The target is a molybdopterin-dependent oxidoreductase from Actinomycetes, possibly a single domain of it.

Target sequence: MDTTVTAGAVLLHGRFEEPVELTMAHLRALPEHRAEVSFDCLSAGPQRHVFEGALLWDVLRAARPLVDFKGRKQRLRHLVAVTGADGHLVVVSWAEFDPDFGAQPILLATTMDGRPLDAEGPQLVVPTDVCGARYVSGITAVRLAEAAACA

Starting minibinder: NERELEEARVQAAFLQFLIDDYERALAEYDDEQLRANLPKLKELLAEIRRLLADPSAGSPADLERVREIKREMSAYWSAFNKIVDRLARAEARQ

Structure prediction before any mutation:
Amino acid sequence: MDTTVTAGAVLLHGRFEEPVELTMAHLRALPEHRAEVSFDCLSAGPQRHVFEGALLWDVLRAARPLVDFKGRKQRLRHLVAVTGADGHLVVVSWAEFDPDFGAQPILLATTMDGRPLDAEGPQLVVPTDVCGARYVSGITAVRLAEAAACA
Amino acid sequence: NERELEEARVQAAFLQFLIDDYERALAEYDDEQLRANLPKLKELLAEIRRLLADPSAGSPADLERVREIKREMSAYWSAFNKIVDRLARAEARQ
């Protein structure tokens, strides 16, 4: 049993060969992407930020997901639940970020406006969203699930 | 400096993960680019492991070399994914 949890660590679980804990160092080992974003925040008004981090696509692939990449229709049956430290939970469908479909550059960001996020944890960045409600702060878990259980 | 050493350890682990993925792909596909890249990845892993095993390592030059290795690995990660995705598409009906 692994009882060591580093601040900013993210548990990847669900449809993976095995659950994986990724630290900020692991996220930084993946190819870095930069996103300049604008979104509306109900409480704080318009927001403009620069994030740097790993693509959700690369994060999932770094954990050996139980997903048949030859089967386009089978991939579409999956969704990703992203949970933050405050319990905020959002859902991203597989089609949104898969390069064969939406190709959205969704990030788990490790840097915001030049500041490392090590103390807070990774930030979910959804560059095409107008509203900031999916910008989950302090990600603690990413769950990969097949939607068949909902049918 | 100890954070930087932990990052180097994580980098070594990720290089091993990528090597394993290259080897899995070569068991399934006969691709010359994958075959050409694999020994280069093994050289990078051997180099970072030597740095981690050296008690005198951790100089600014060593840390810069680790950053260079990260950039090279990122290129091999990107190349791997593009090649494997292309091969998988060619195998599957479009």

All structures and effects here are computed, not measured, with each effect coming from a comparison of scores for predicted interfaces.

Step 1 is E91Q. The binder's Glu91, on helix 3, lies against target Lys70 and forms a salt bridge with it. The mutation is predicted to destabilize the complex, so the starting design remains the template, the best design so far and the base for the next step. Gln91 only grazes the lysine. Since glutamine is about the same size as glutamate, the missing negative charge is the likely cause.

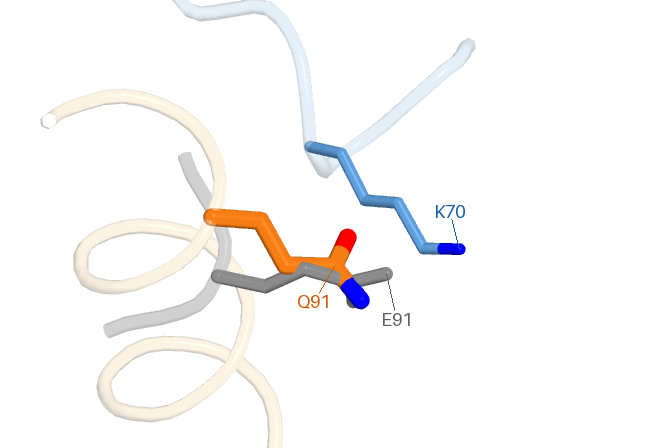
E91Q beside target Lys70, with the old side chain in gray, the new one in orange and the target's residues in blue. Throughout, dashed lines are the polar contacts of just the one model drawn; only those that persist from model to model count as bonds in the text.

Step 2 combines K70W/Q94D. The binder has its own Lys70, on helix 3, which hydrogen-bonds to the backbone of target Arg28, while its terminal Gln94 has no consistent contact. This pair is far inferior by the score. The model cannot place the variant reliably, so there are no new contacts to read. A rigid indole may fit poorly where a flexible lysine reaches the backbone, though a contribution from Asp94 cannot be excluded.

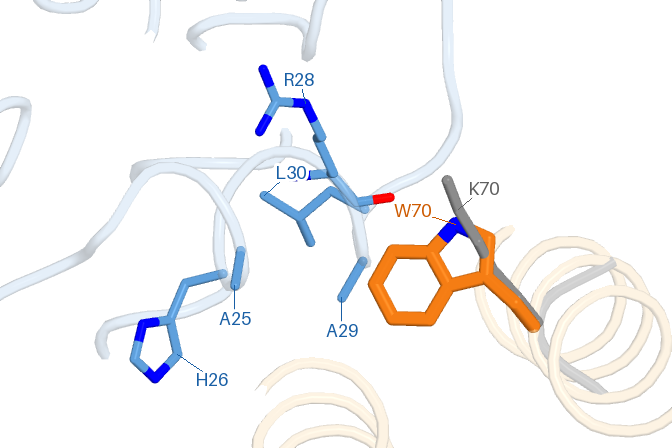
K70W, overlaid on the template's pose, with target Ala25, His26, Arg28, Ala29 and Leu30.

Step 3, F17R/K70F, changes that same binder lysine along with Phe17 on helix 1, which rests against target Ala62 and Arg64. The prediction is a less stable complex, with an uncertain binding mode. Either mutation could be responsible: Arg17 would bring positive charge close to Arg64, and Phe70 has no side-chain donor for the Arg28 backbone.

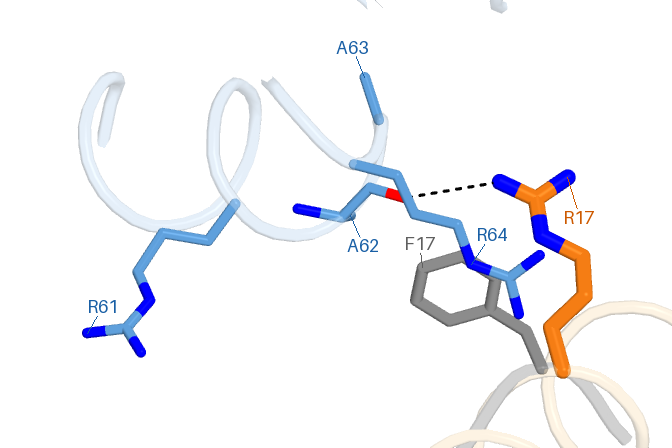
F17R near target Arg61, Ala62, Ala63 and Arg64.

In step 4, F17P alone replaces the binder ring that covers target Ala62 and Arg64. It is predicted to destabilize the complex severely, and no dependable pose emerges. Proline lacks the amide hydrogen needed in the middle of a helix, so the result may reflect a distorted helix 1 as much as the loss of the ring.

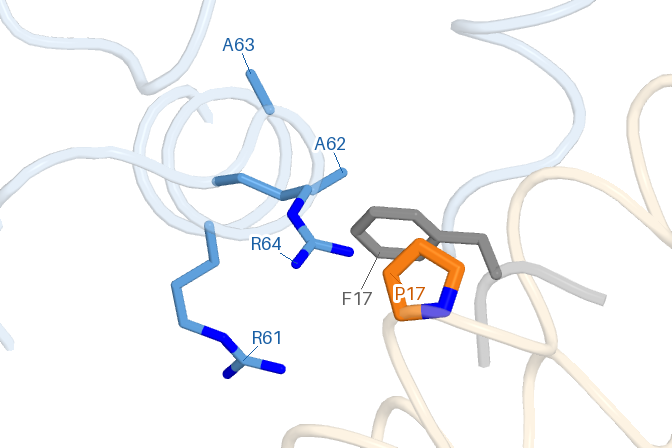
F17P with target residues Arg61 through Arg64.

Step 5 is W77F. The binder's Trp77, on helix 3, contacts target Leu30, Pro31, Asp58, Arg61 and Ala62, and donates a hydrogen bond to Asp58. By the score, the mutant is far superior, and it becomes the template.

Phe77 keeps the packing with Leu30, Pro31, Asp58 and Ala62, but gives up Arg61 and the hydrogen bond. Elsewhere, binder Phe17 leaves Ala62, and the salt bridges from binder Glu28 to target Lys70 and from binder Arg89 to target Asp100 disappear. These losses do not explain a gain. One possibility is that the smaller ring sits more comfortably in this largely nonpolar patch.

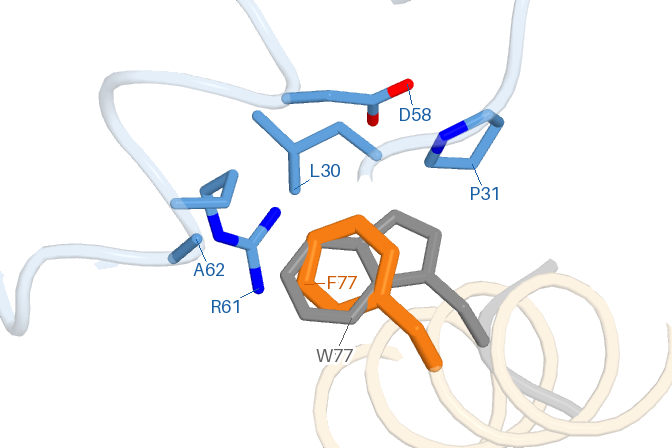
W77F among target Leu30, Pro31, Asp58, Arg61 and Ala62.

Step 6 tries F77H/E91K, changing the binder's new phenylalanine in that patch and the glutamate paired with target Lys70. The variant scores as far inferior to the template, and its position on the target is unresolved. Histidine is more polar than Leu30 and Pro31 probably favor, and Lys91 would turn an attraction into a repulsion. The latter agrees with step 1, but the two effects cannot be separated.

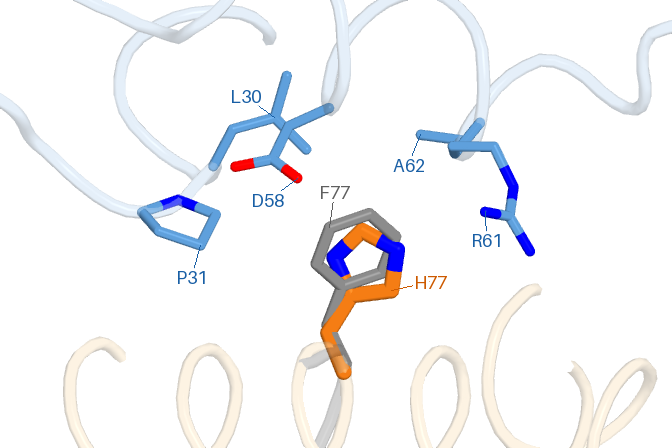
F77H, overlaid on the template's pose, with target Leu30, Pro31, Asp58, Arg61 and Ala62.

Step 7 is M73L, at a helix 3 position where the binder's methionine leans on target Ala29. A large destabilization is predicted, and the model no longer settles on a pose. Both residues are hydrophobic, so shape is the more plausible issue. Leucine branches at the gamma carbon and may be awkward in a space that an unbranched chain can thread through.

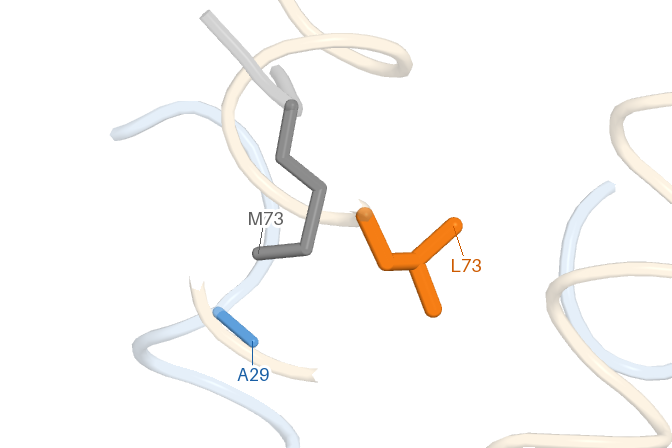
M73L next to target Ala29.

Step 8 makes two mutations on helix 1, E7D/D21L. In the template, Glu7 just brushes target Ala25 and Arg28, while Asp21 forms a salt bridge with target Arg64. Together they are predicted to destabilize the complex strongly, leaving no trustworthy pose. I suspect Leu21, which removes a charge partner from the arginine, whereas Asp7 only shortens a marginal side chain. Neither is tested alone.

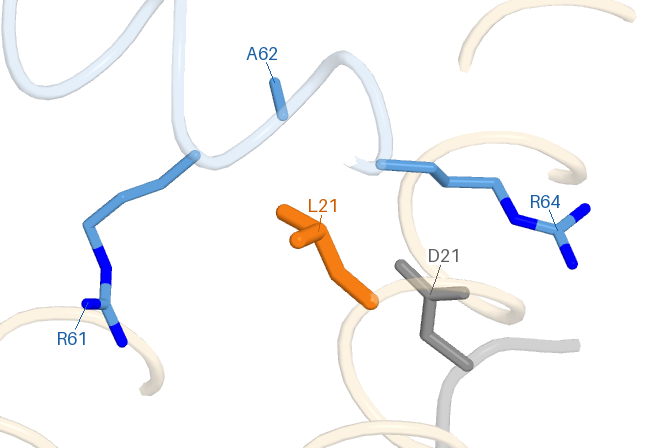
D21L with target Arg61, Ala62 and Arg64.

Step 9 is E7K/K70Q, again involving the binder's light touch on target Ala25 and Arg28 and its hydrogen bond to the Arg28 backbone. The score puts this variant far below the template. Lys7 finds no lasting partner, but Gln70 keeps the hydrogen bond and adds packing against Ala29. Binder Phe17 also regains Ala62, and binder Arg3 moves away from the like charge of Arg28. These changes look harmless or helpful, so the contacts leave the drop unexplained.

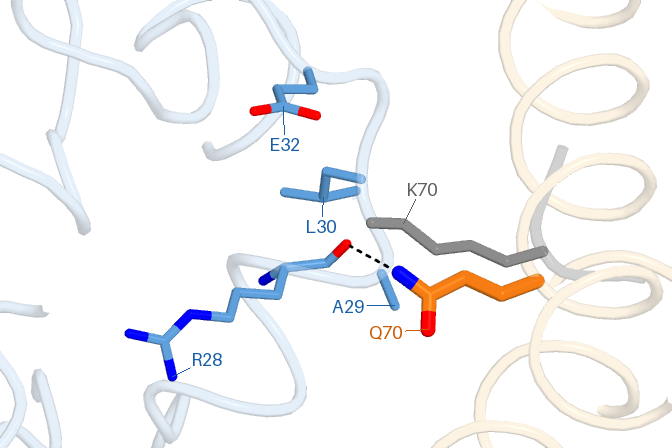
K70Q beside target Arg28, Ala29, Leu30 and Glu32.

Step 10 pairs R3A/F77L. The binder's Arg3, at the start of helix 1, forms a salt bridge with target Asp118 while sitting near target Arg28, and Phe77 fills the patch around Leu30 and Pro31. The result is much inferior by the score, with no reliable placement. Alanine cannot make the salt bridge, and leucine lacks the flat face of a ring. Either loss could account for it.

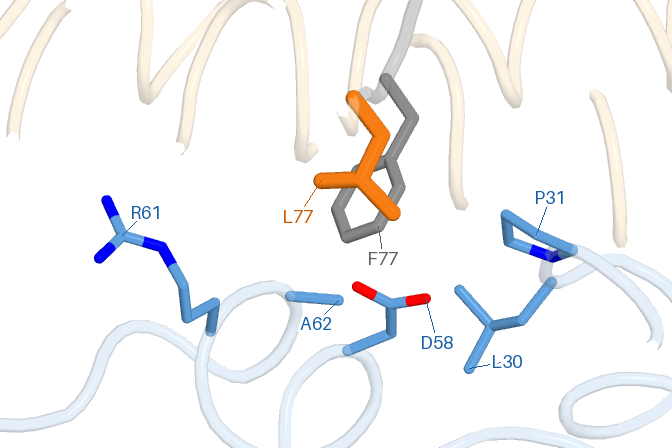
F77L with target Leu30, Pro31, Asp58, Arg61 and Ala62.

In step 11, R3M/F17I replaces the binder arginine paired with target Asp118 and the ring that now rests only on target Arg64. The complex is predicted to be greatly destabilized, and its geometry is uncertain. Met3 retains length but no charge, and beta-branched Ile17 may suit the helix and the arginine surface less well. Two poor variants now share the loss of Arg3, which is suggestive, although each carries another mutation.

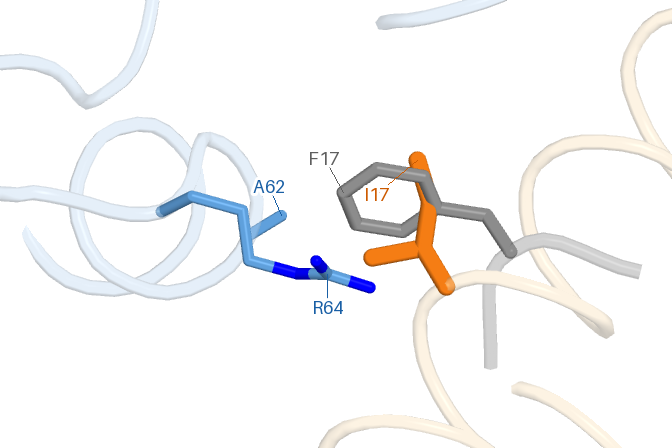
F17I near target Ala62 and Arg64.

Step 12 is V10F/F17Q, both on helix 1. The binder's Val10 sits against target Ala25 and His26, and Phe17 against Arg64. This combination is inferior by the score. Phe10 touches the same two residues as valine, while Gln17 trades the Arg64 packing for a hydrogen bond to the Ala62 backbone. Binder Glu28 recovers its salt bridge to target Lys70, and binder Lys70 reaches Ala29. Those additions may be outweighed by crowding at position 10 or by losing the ring at 17.

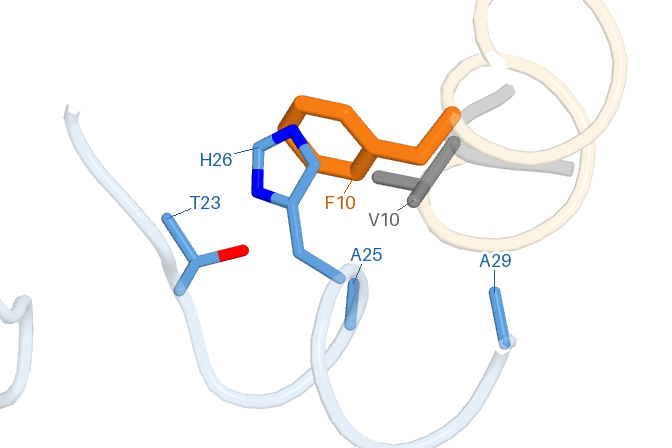
V10F with target Thr23, Ala25, His26 and Ala29.

Step 13, F17M/M73E, alters the binder's packing against target Arg64 and Ala29, respectively. The score is essentially unchanged, and the template is kept. Met17 only skims Ala62 and Arg64, and Glu73 hardly meets Ala29. Meanwhile, binder Lys70 settles against Ala29 and hydrogen-bonds to the Leu30 backbone, which may compensate. Both new side chains are long and flexible, and the tolerance of Glu73 supports the idea that leucine's problem in step 7 is shape.

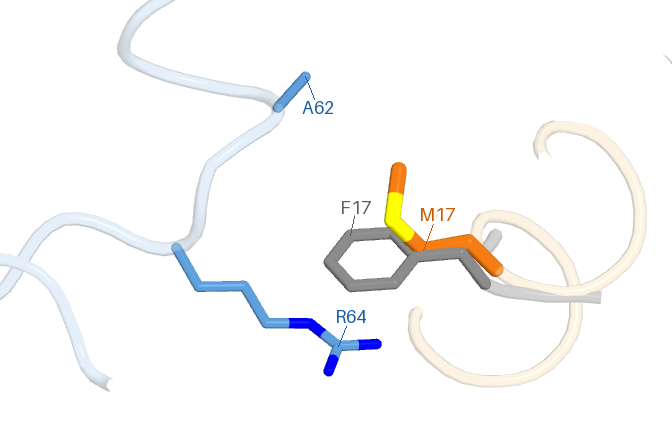
F17M beside target Ala62 and Arg64.

Step 14 is E7R/D20E. Both binder residues are peripheral, with Glu7 grazing target Ala25 and Arg28, and Asp20 only just reaching target Arg64. The pair is predicted to stabilize the complex and is carried forward as the new template.

Glu20 forms a salt bridge with Arg64, presumably because the extra methylene gives it enough reach. Arg7 makes no persistent contact, so Glu20 is the likelier contributor, though this is not isolated. In addition, binder Arg89 regains target Asp100, and binder Lys70 packs against Ala29 while shifting its hydrogen bond from the backbone of Arg28 to that of Leu30.

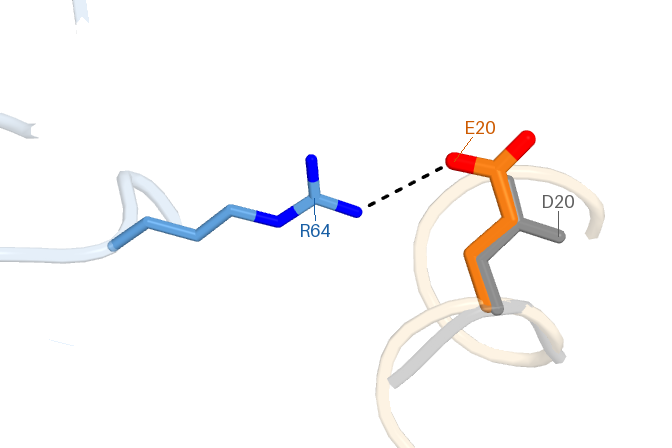
D20E with target Arg64.

Step 15 tests R7D/V10A, replacing the binder's unpartnered Arg7 and the valine that contacts target Ala25 and His26. The variant is superior by the score and takes over as the template.

Asp7 lies against target Arg28 and forms a salt bridge with it, while Ala10 keeps both of valine's contacts. Binder Arg3 gains packing with Arg28 and Pro116, and binder Phe14 with Ala29, although binder Lys70 loses its bond to Leu30. The smaller side chains may let helix 1 approach more closely, with the new charge pair helping. Asp7 also appears in step 8, which strengthens the suspicion against Leu21 there.

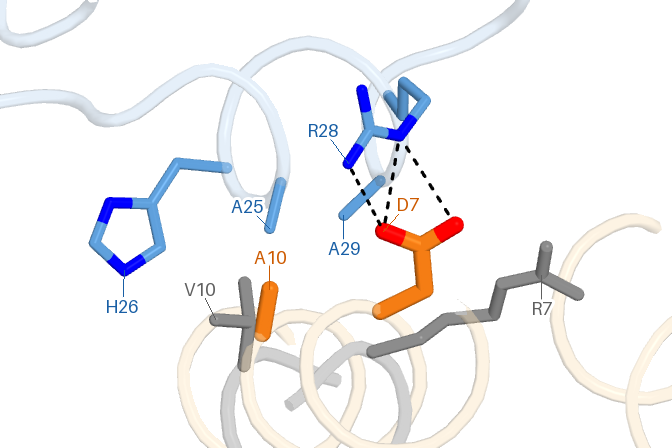
V10A and R7D with target Ala25, His26, Arg28 and Ala29.

Step 16 is A10L/R89I. The binder's Ala10 is in contact with target Ala25 and His26, and Arg89, on helix 3, sits near the like charge of target Arg75. The prediction is a sharply destabilized complex with no well-defined pose. Removing a repulsion ought to help, so suspicion falls on the bulk of Leu10, consistent with steps 12 and 15. However, Ile89 also rules out the salt bridge to target Asp100 seen in some earlier designs.

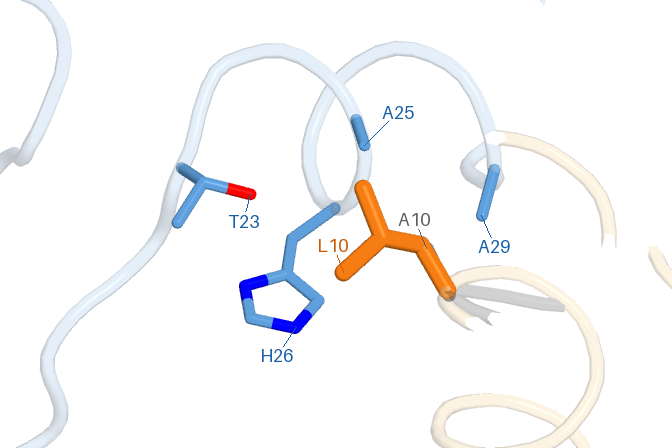
A10L, overlaid on the template's pose, with target Thr23, Ala25, His26 and Ala29.

The best design overall is the template from step 15, which carries E7D/V10A/D20E/W77F relative to the start. It is far superior to the starting design by the score, and its interface is predicted with confidence.

Final sequence: NERELEDARAQAAFLQFLIEDYERALAEYDDEQLRANLPKLKELLAEIRRLLADPSAGSPADLERVREIKREMSAYFSAFNKIVDRLARAEARQ

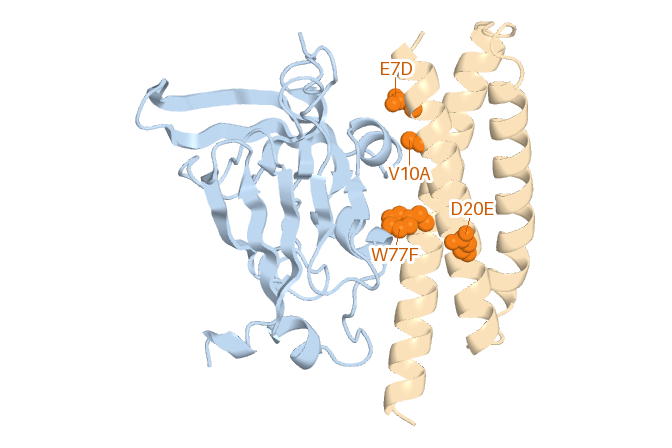
The final complex, with the target in pale blue, the binder in pale orange and the side chains that differ from the start as orange spheres.

For this target, the predictions favor a well-fitted nonpolar center surrounded by charge pairs. The clearest preference is phenylalanine at binder position 77, against target Leu30, Pro31, Asp58, Arg61 and Ala62. It outperforms tryptophan, and variants containing histidine or leucine there fare poorly. Binder Phe14 and Met73 cover target Ala29, and position 10 seems best kept small against Ala25 and His26. Phenylalanine suits position 17 beside Arg64, although methionine is tolerated in one combination.

Around that center, the predictions favor acidic binder residues facing the target's arginines: Asp7 for Arg28, Glu20 and Asp21 for Arg64, and Asp85 for Arg61. Binder Arg24 pairs with target Glu17, but like Phe14 and Asp85 it is never varied. Binder Lys70 is worth keeping for the Arg28 backbone and Glu32, and probably Arg3 too, for its packing with Arg28 and Pro116. Glu91 is preferred over glutamine in the starting design, though it makes no clear contact in the final model.

The changes to avoid on the binder are proline at 17 and leucine at 73, each strongly unfavorable on its own. With less certainty, since they come from paired mutations, the predictions also argue against bulky residues at 10, aromatics at 70 and removing the acid at 21.